# Nanobody design against rice thioredoxin Y

A tryptophan stood out at this site, its broad ring just ahead of the two active-site cysteines. It belonged to our target, the thioredoxin domain of chloroplastic thioredoxin Y from rice (Oryza sativa subsp. japonica).

The target sequence was: VQAKKQTFSSFDELLEKSEKPVLVDFYATWCGPCQYMVPILQEVSEKLGDKIQVVKIDTEKYTSIANRYQIEALPTFIIFKNGKPCHRFEGALPANQLIQQIESALE

The starting binder, a nanobody of 124 residues, was: QVQLVESGGGLVQPGGSLRLSCAASGFTFSDYDMNWVRQPPGKGLEWVSAISRNGKNTYYADSVEGRFTIIRDNDKKMVYLQMTSLKTEDTAVYYCARVKYDDDTGIITMKRPEGQGTQVTVSS

Nothing here was measured; every structure and outcome was predicted. Numbering ran sequentially along each chain, without an antibody scheme.

At the start, the binder's Val37, Leu45 and Trp47 gathered around that tryptophan, Trp30. The binder's long CDR3 loop lay alongside, with Ile108 and Met110 making backbone hydrogen bonds to target Ala92 and Leu74, respectively. Each mutant was built on the best design so far, which I will call the template.

1. With Met110→Tyr + Pro113→Leu in place, predicted binding was far weaker than for the template. The methionine had nestled against target Trp30, Cys31 and Pro33, while the proline only grazed Trp30. The mutant could not be placed reliably. A rigid ring may have fitted poorly where a flexible chain had been, but either replacement could have been responsible.

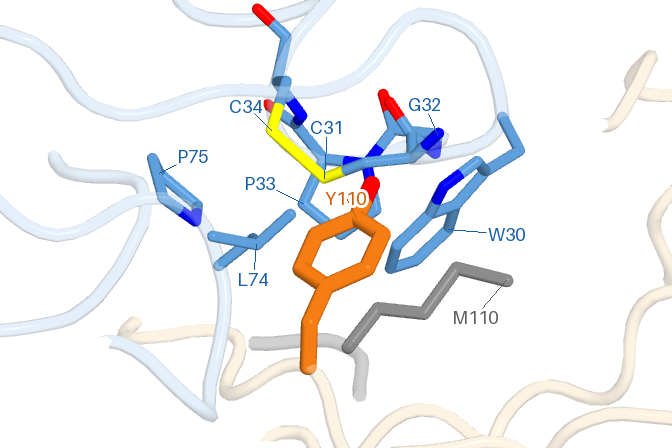
Met110→Tyr laid onto the template's pose near target Trp30, Cys31 and Pro33, with the old side chain gray, the new one orange and target residues blue. These views use one predicted model apiece and draw its polar contacts as dashes; the description keeps to bonds found in a majority of the models.

2. We swapped in Gly106→Ala + Thr109→Leu and ended up with a far weaker predicted binder. The glycine had brushed target Ala92, and the threonine had rested on Ala73 and Glu90. No convincing complex emerged, so lost flexibility and added bulk both remained guesses.

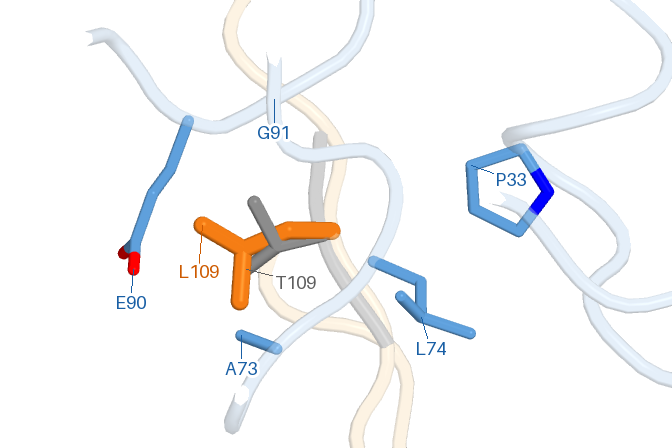
Thr109→Leu beside target Ala73, Leu74 and Glu90.

3. With Thr109→Ser + Arg112→Asn, the modelled binder appeared to bind far less tightly. The arginine had leaned on target Trp30 and formed a salt bridge with Glu60, a pairing unavailable to short, neutral asparagine. Serine also removed a methyl group near target Ala73 and Glu90. The new contacts were too uncertain to read.

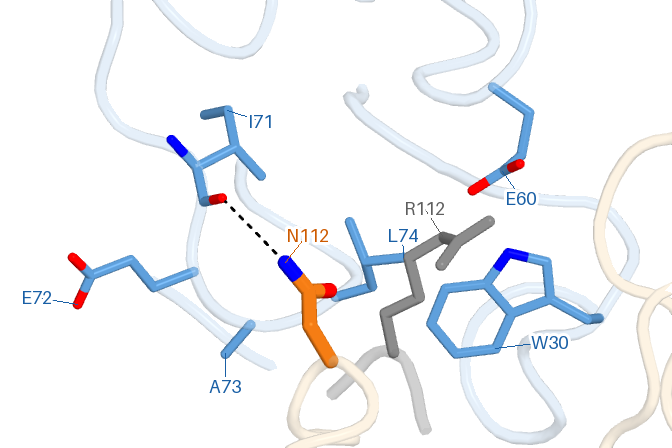
Arg112→Asn near target Trp30, Glu60 and Glu72.

4. The binder was altered by Thr109→Trp + Arg112→Trp, and its predicted grip loosened greatly. The charge facing target Glu60 was gone, and a large ring replaced the small threonine beside target Ala73 and Glu90. Crowding seemed plausible, though there was no dependable structure to show it.

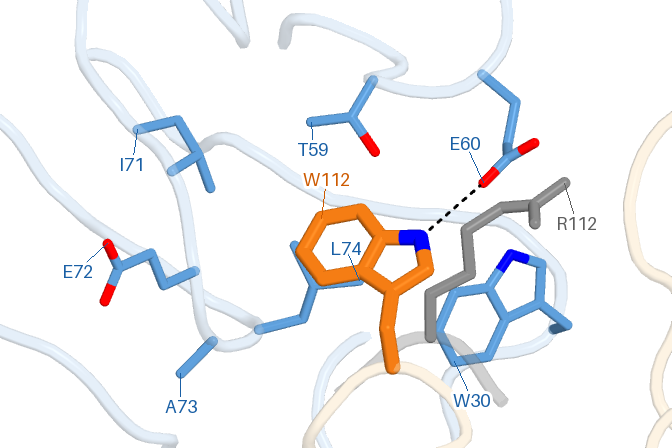
Arg112→Trp among target Trp30, Glu60 and Leu74.

5. With Val99→Lys + Met110→Ile in place, computed binding was far weaker than for the template. Both original side chains had touched target Pro33. Lysine brought a charge toward that nonpolar ring, and isoleucine branched close to the backbone that had bonded to target Leu74. Either might have hurt, but the binding geometry remained unresolved.

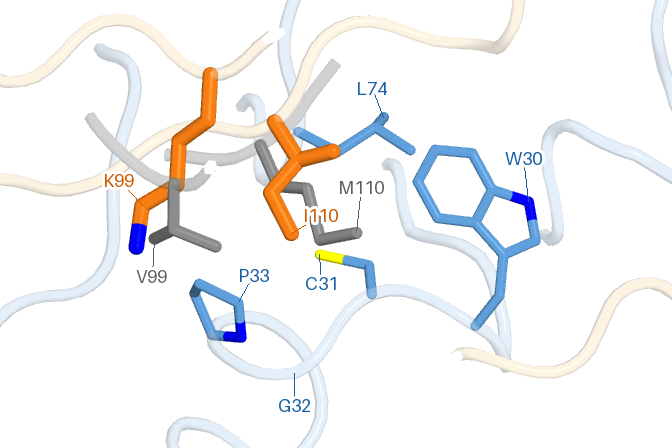
Val99→Lys + Met110→Ile around target Trp30, Pro33 and Leu74.

6. Swapping in Ile107→Tyr gave a far stronger predicted binder, which became the template. Isoleucine had touched only target Gly91. Tyrosine kept that contact, reached Leu93 and hydrogen-bonded to Gln97 and Gln101 on a target helix, while binder Thr109 gained target Leu74. A ring tipped with a hydroxyl apparently suited this nonpolar patch with its polar rim.

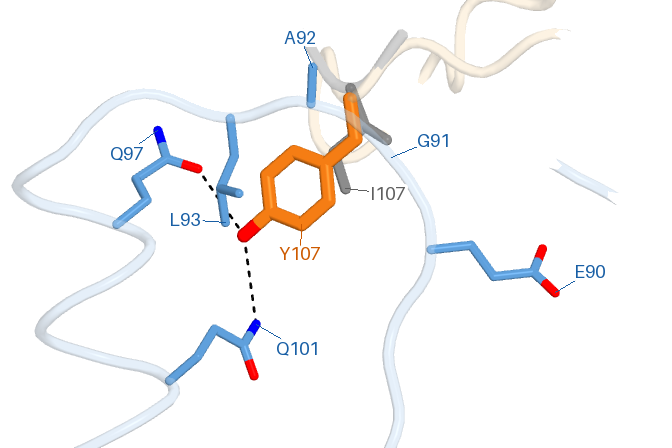
Ile107→Tyr with target Gly91, Leu93, Gln97 and Gln101.

7. With Ile108→Val + Lys111→Arg, the modelled binder appeared to bind more tightly, and both replacements were carried forward. Valine kept target Pro33 and the backbone bond to Ala92, but no longer packed against that alanine. Arginine retained the lysine's contact with target Ala73 and added a salt bridge to Glu72. That bridge looked helpful, although this pair alone could not assign the credit.

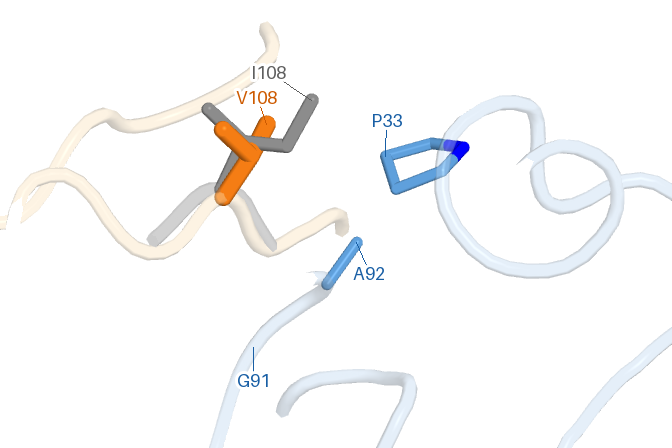
Ile108→Val beside target Pro33, Gly91 and Ala92.

8. The binder was altered by Arg112→Asn alone, and its predicted grip became much looser. Contact with target Trp30 and the bridge to Glu60 gave way to hydrogen bonds with the backbone of Ile71 and Glu72. Binder Tyr107 also lost its bond to target Gln97, and binder Thr109 left target Ala73 and Leu74. The arginine had probably helped to seat the whole loop.

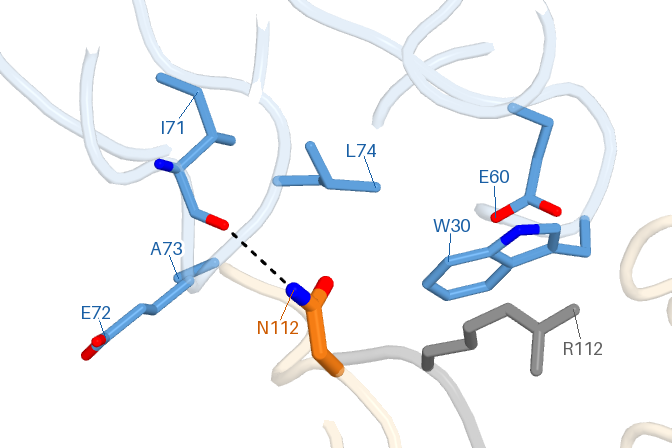
Arg112→Asn with target Trp30, Glu60, Ile71 and Glu72.

9. With Arg111→Lys in place, predicted binding was weaker than for the template. Lysine still touched target Ala73, but the bridge to Glu72 disappeared. This reversal isolated the arginine's contribution and suggested that positive charge was not enough: its longer reach and broad guanidinium group probably mattered too.

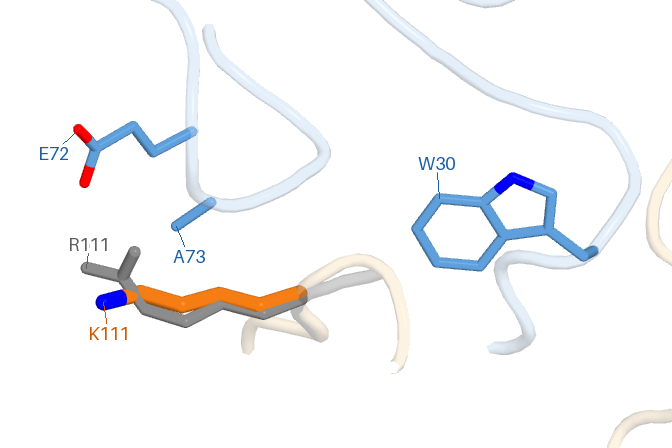
Arg111→Lys near target Glu72 and Ala73.

10. We swapped in Pro113→Asp and ended up with a far weaker predicted binder. The proline had made no persistent contact with the target, and the mutant found no trustworthy placement, so contacts did not explain the loss. Perhaps proline's ring had restrained the end of the loop.

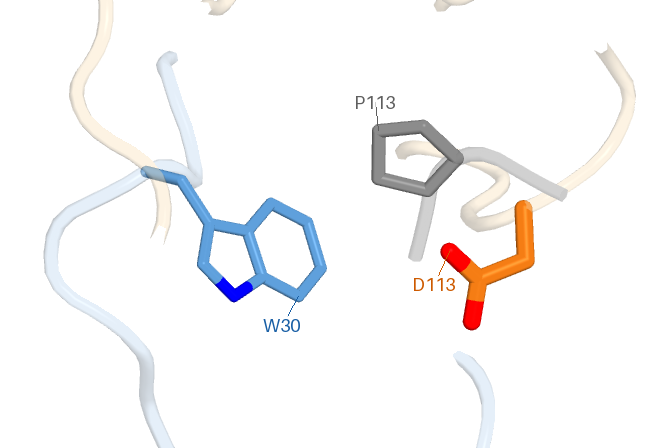
Pro113→Asp laid onto the template's pose near target Trp30.

11. With Pro113→Val, the modelled binder appeared to bind far less tightly. The new valine and binder Val37 both gained contact with target Trp30. Next door, however, binder Arg112 abandoned target Trp30 and Glu60 for the backbone of Ile71 and Glu72. Both a charged and a nonpolar substitute had now fared badly, consistent with proline shaping the loop for its neighbour.

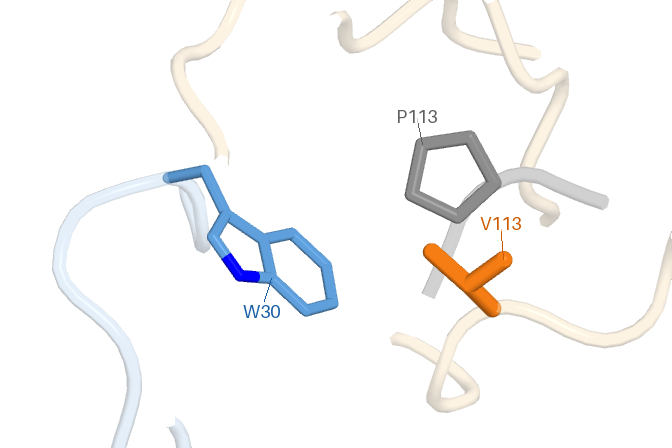
Pro113→Val beside target Trp30.

12. The binder was altered by Thr109→His + Arg112→Leu, which greatly loosened its computed grip. Histidine kept target Ala73 but lost Leu74 and Glu90. Leucine lay against target Trp30, Glu72 and Leu74, yet could not form the salt bridge to Glu60. Binder Tyr107 also lost its bond to target Gln97, and the damage could not be divided between the replacements.

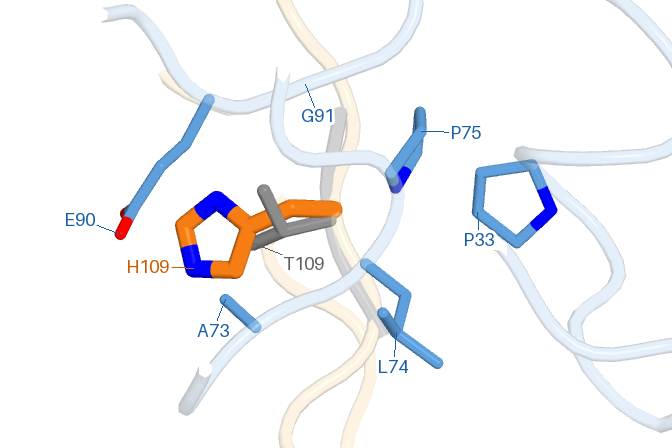
Thr109→His among target Ala73, Leu74 and Glu90.

13. With Lys56→Gly + Val108→Met in place, predicted binding was stronger, and this mutant became the template. Binder position 56 had no lasting target contact before or after. Methionine preserved the contact with target Pro33 and the backbone bond to Ala92, while adding packing against Tyr36 and Ala92. Elsewhere, binder Val37 settled against target Trp30, and binder Tyr107 against target Gln97.

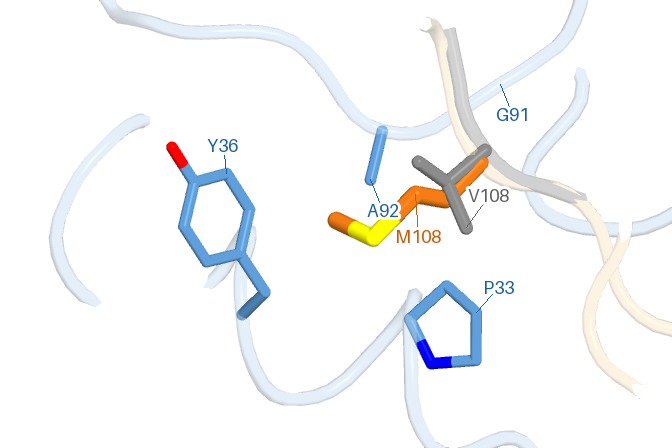
Val108→Met with target Pro33, Tyr36 and Ala92.

14. Swapping in Tyr107→Ser + Arg112→Met gave a far weaker predicted binder. Serine only skimmed the surface that tyrosine had covered, and the bond to target Gln97 vanished. Methionine kept target Trp30 and reached Glu72 and Leu74, but had no charge for Glu60. Both losses probably contributed.

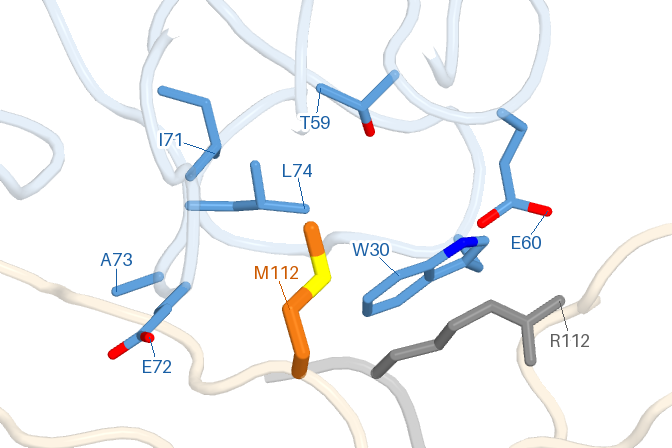
Arg112→Met near target Trp30, Glu60, Glu72 and Leu74.

15. With Met108→Val, the modelled binder appeared to bind less tightly. Valine held on to target Pro33 and the backbone bond, but gave up the packing against Tyr36 and Ala92. Because binder Gly56 stayed, this comparison showed that methionine itself helped, probably by stretching farther across the nonpolar surface.

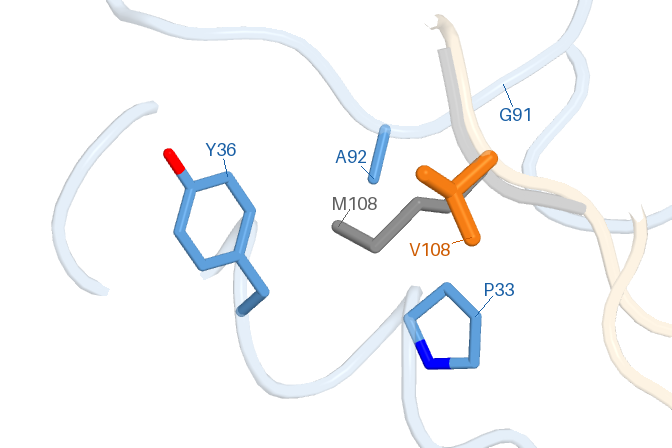
Met108→Val beside target Pro33, Tyr36 and Ala92.

16. The binder was altered by Tyr107→Gln + Arg111→Tyr, and its predicted grip loosened sharply. Glutamine still touched target Gly91 and Leu93, but bonded to the backbone of Glu90 instead of to Gln97. The new tyrosine kept target Ala73 without the bridge to Glu72. Between them, binder Thr109 lost its packing, suggesting that the middle of this stretch had shifted.

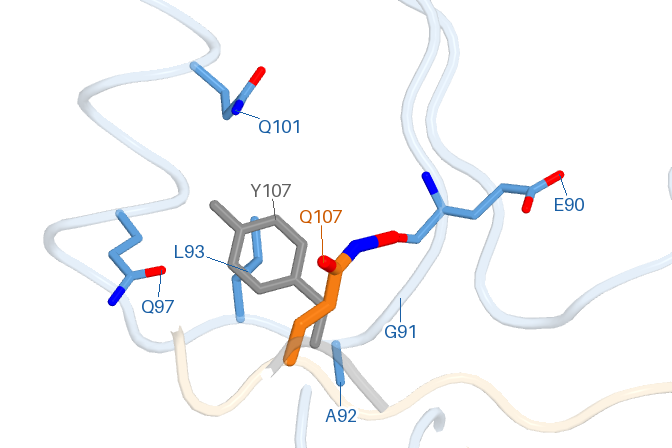
Tyr107→Gln with target Glu90, Gly91, Leu93 and Gln97.

17. With Arg111→Met in place, computed binding was far weaker than for the template. Methionine preserved contact with target Ala73 but could not bridge to Glu72. Binder Val99 lost target Pro33, and binder Thr109 lost target Leu74 and Glu90. Lysine had cost less, albeit on an earlier template, so positive charge may have helped here even without a steady bridge.

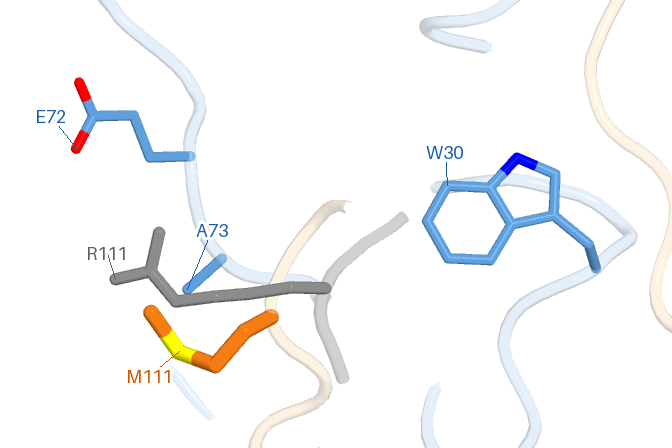
Arg111→Met near target Glu72 and Ala73.

18. We swapped in Met108→Leu + Arg112→Leu and ended up with a far weaker predicted binder, with no reliable bound arrangement. Removing the charge that paired with target Glu60 fitted the earlier losses. Whether leucine could have matched methionine against target Pro33, Tyr36 and Ala92 remained unknown.

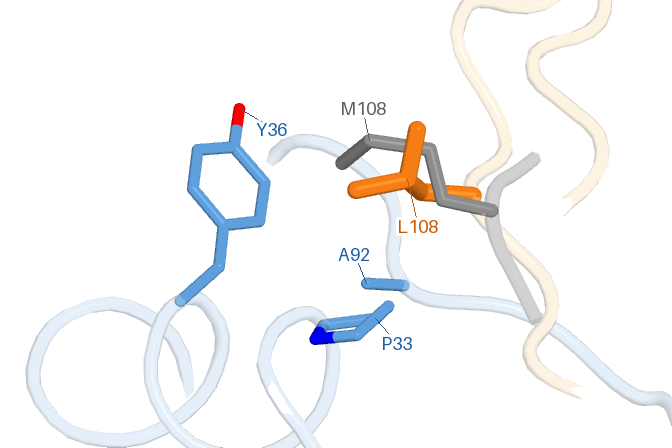
Met108→Leu among target Pro33, Tyr36 and Ala92.

The best design overall was mutant 13, which differed from the start by Lys56→Gly + Ile107→Tyr + Ile108→Met + Lys111→Arg. It was predicted to bind far more strongly than the starting nanobody, and its interface was modelled with confidence.

Its sequence was: QVQLVESGGGLVQPGGSLRLSCAASGFTFSDYDMNWVRQPPGKGLEWVSAISRNGGNTYYADSVEGRFTIIRDNDKKMVYLQMTSLKTEDTAVYYCARVKYDDDTGYMTMRRPEGQGTQVTVSS

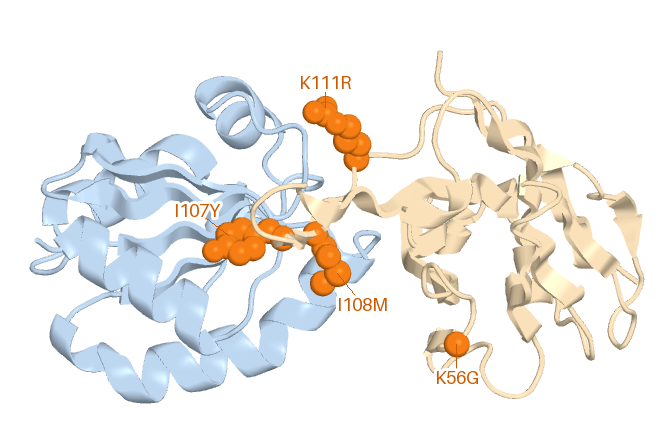
The final complex, with the target pale blue, the binder pale orange and the side chains that differ from the start as orange spheres.

So what did this target want from a binder? The predictions favored a nonpolar cradle for target Trp30, formed by binder Val37, Leu45, Trp47 and Met110, with binder Val99 against target Pro33. Backbone hydrogen bonds from binder positions 108 and 110 tied the loop to target Ala92 and Leu74.

Along that loop, they favored tyrosine at 107 to cover target Gly91 and Leu93 and bond to Gln97, and a long, flexible methionine at 108 to reach target Tyr36. They favored arginines at 111 and 112, paired with target Glu72 and Glu60, followed by proline at 113, probably for shape. Binder Thr109 and Met110 seemed worth keeping, although neither was ever replaced alone, and binder Gly56 had no demonstrated benefit of its own.

The predictions argued against neutralizing either arginine, settling for lysine at 111, shortening 108 to valine or replacing the proline. Several mutants made new contacts while losing a salt bridge, and each of them was predicted to bind more weakly.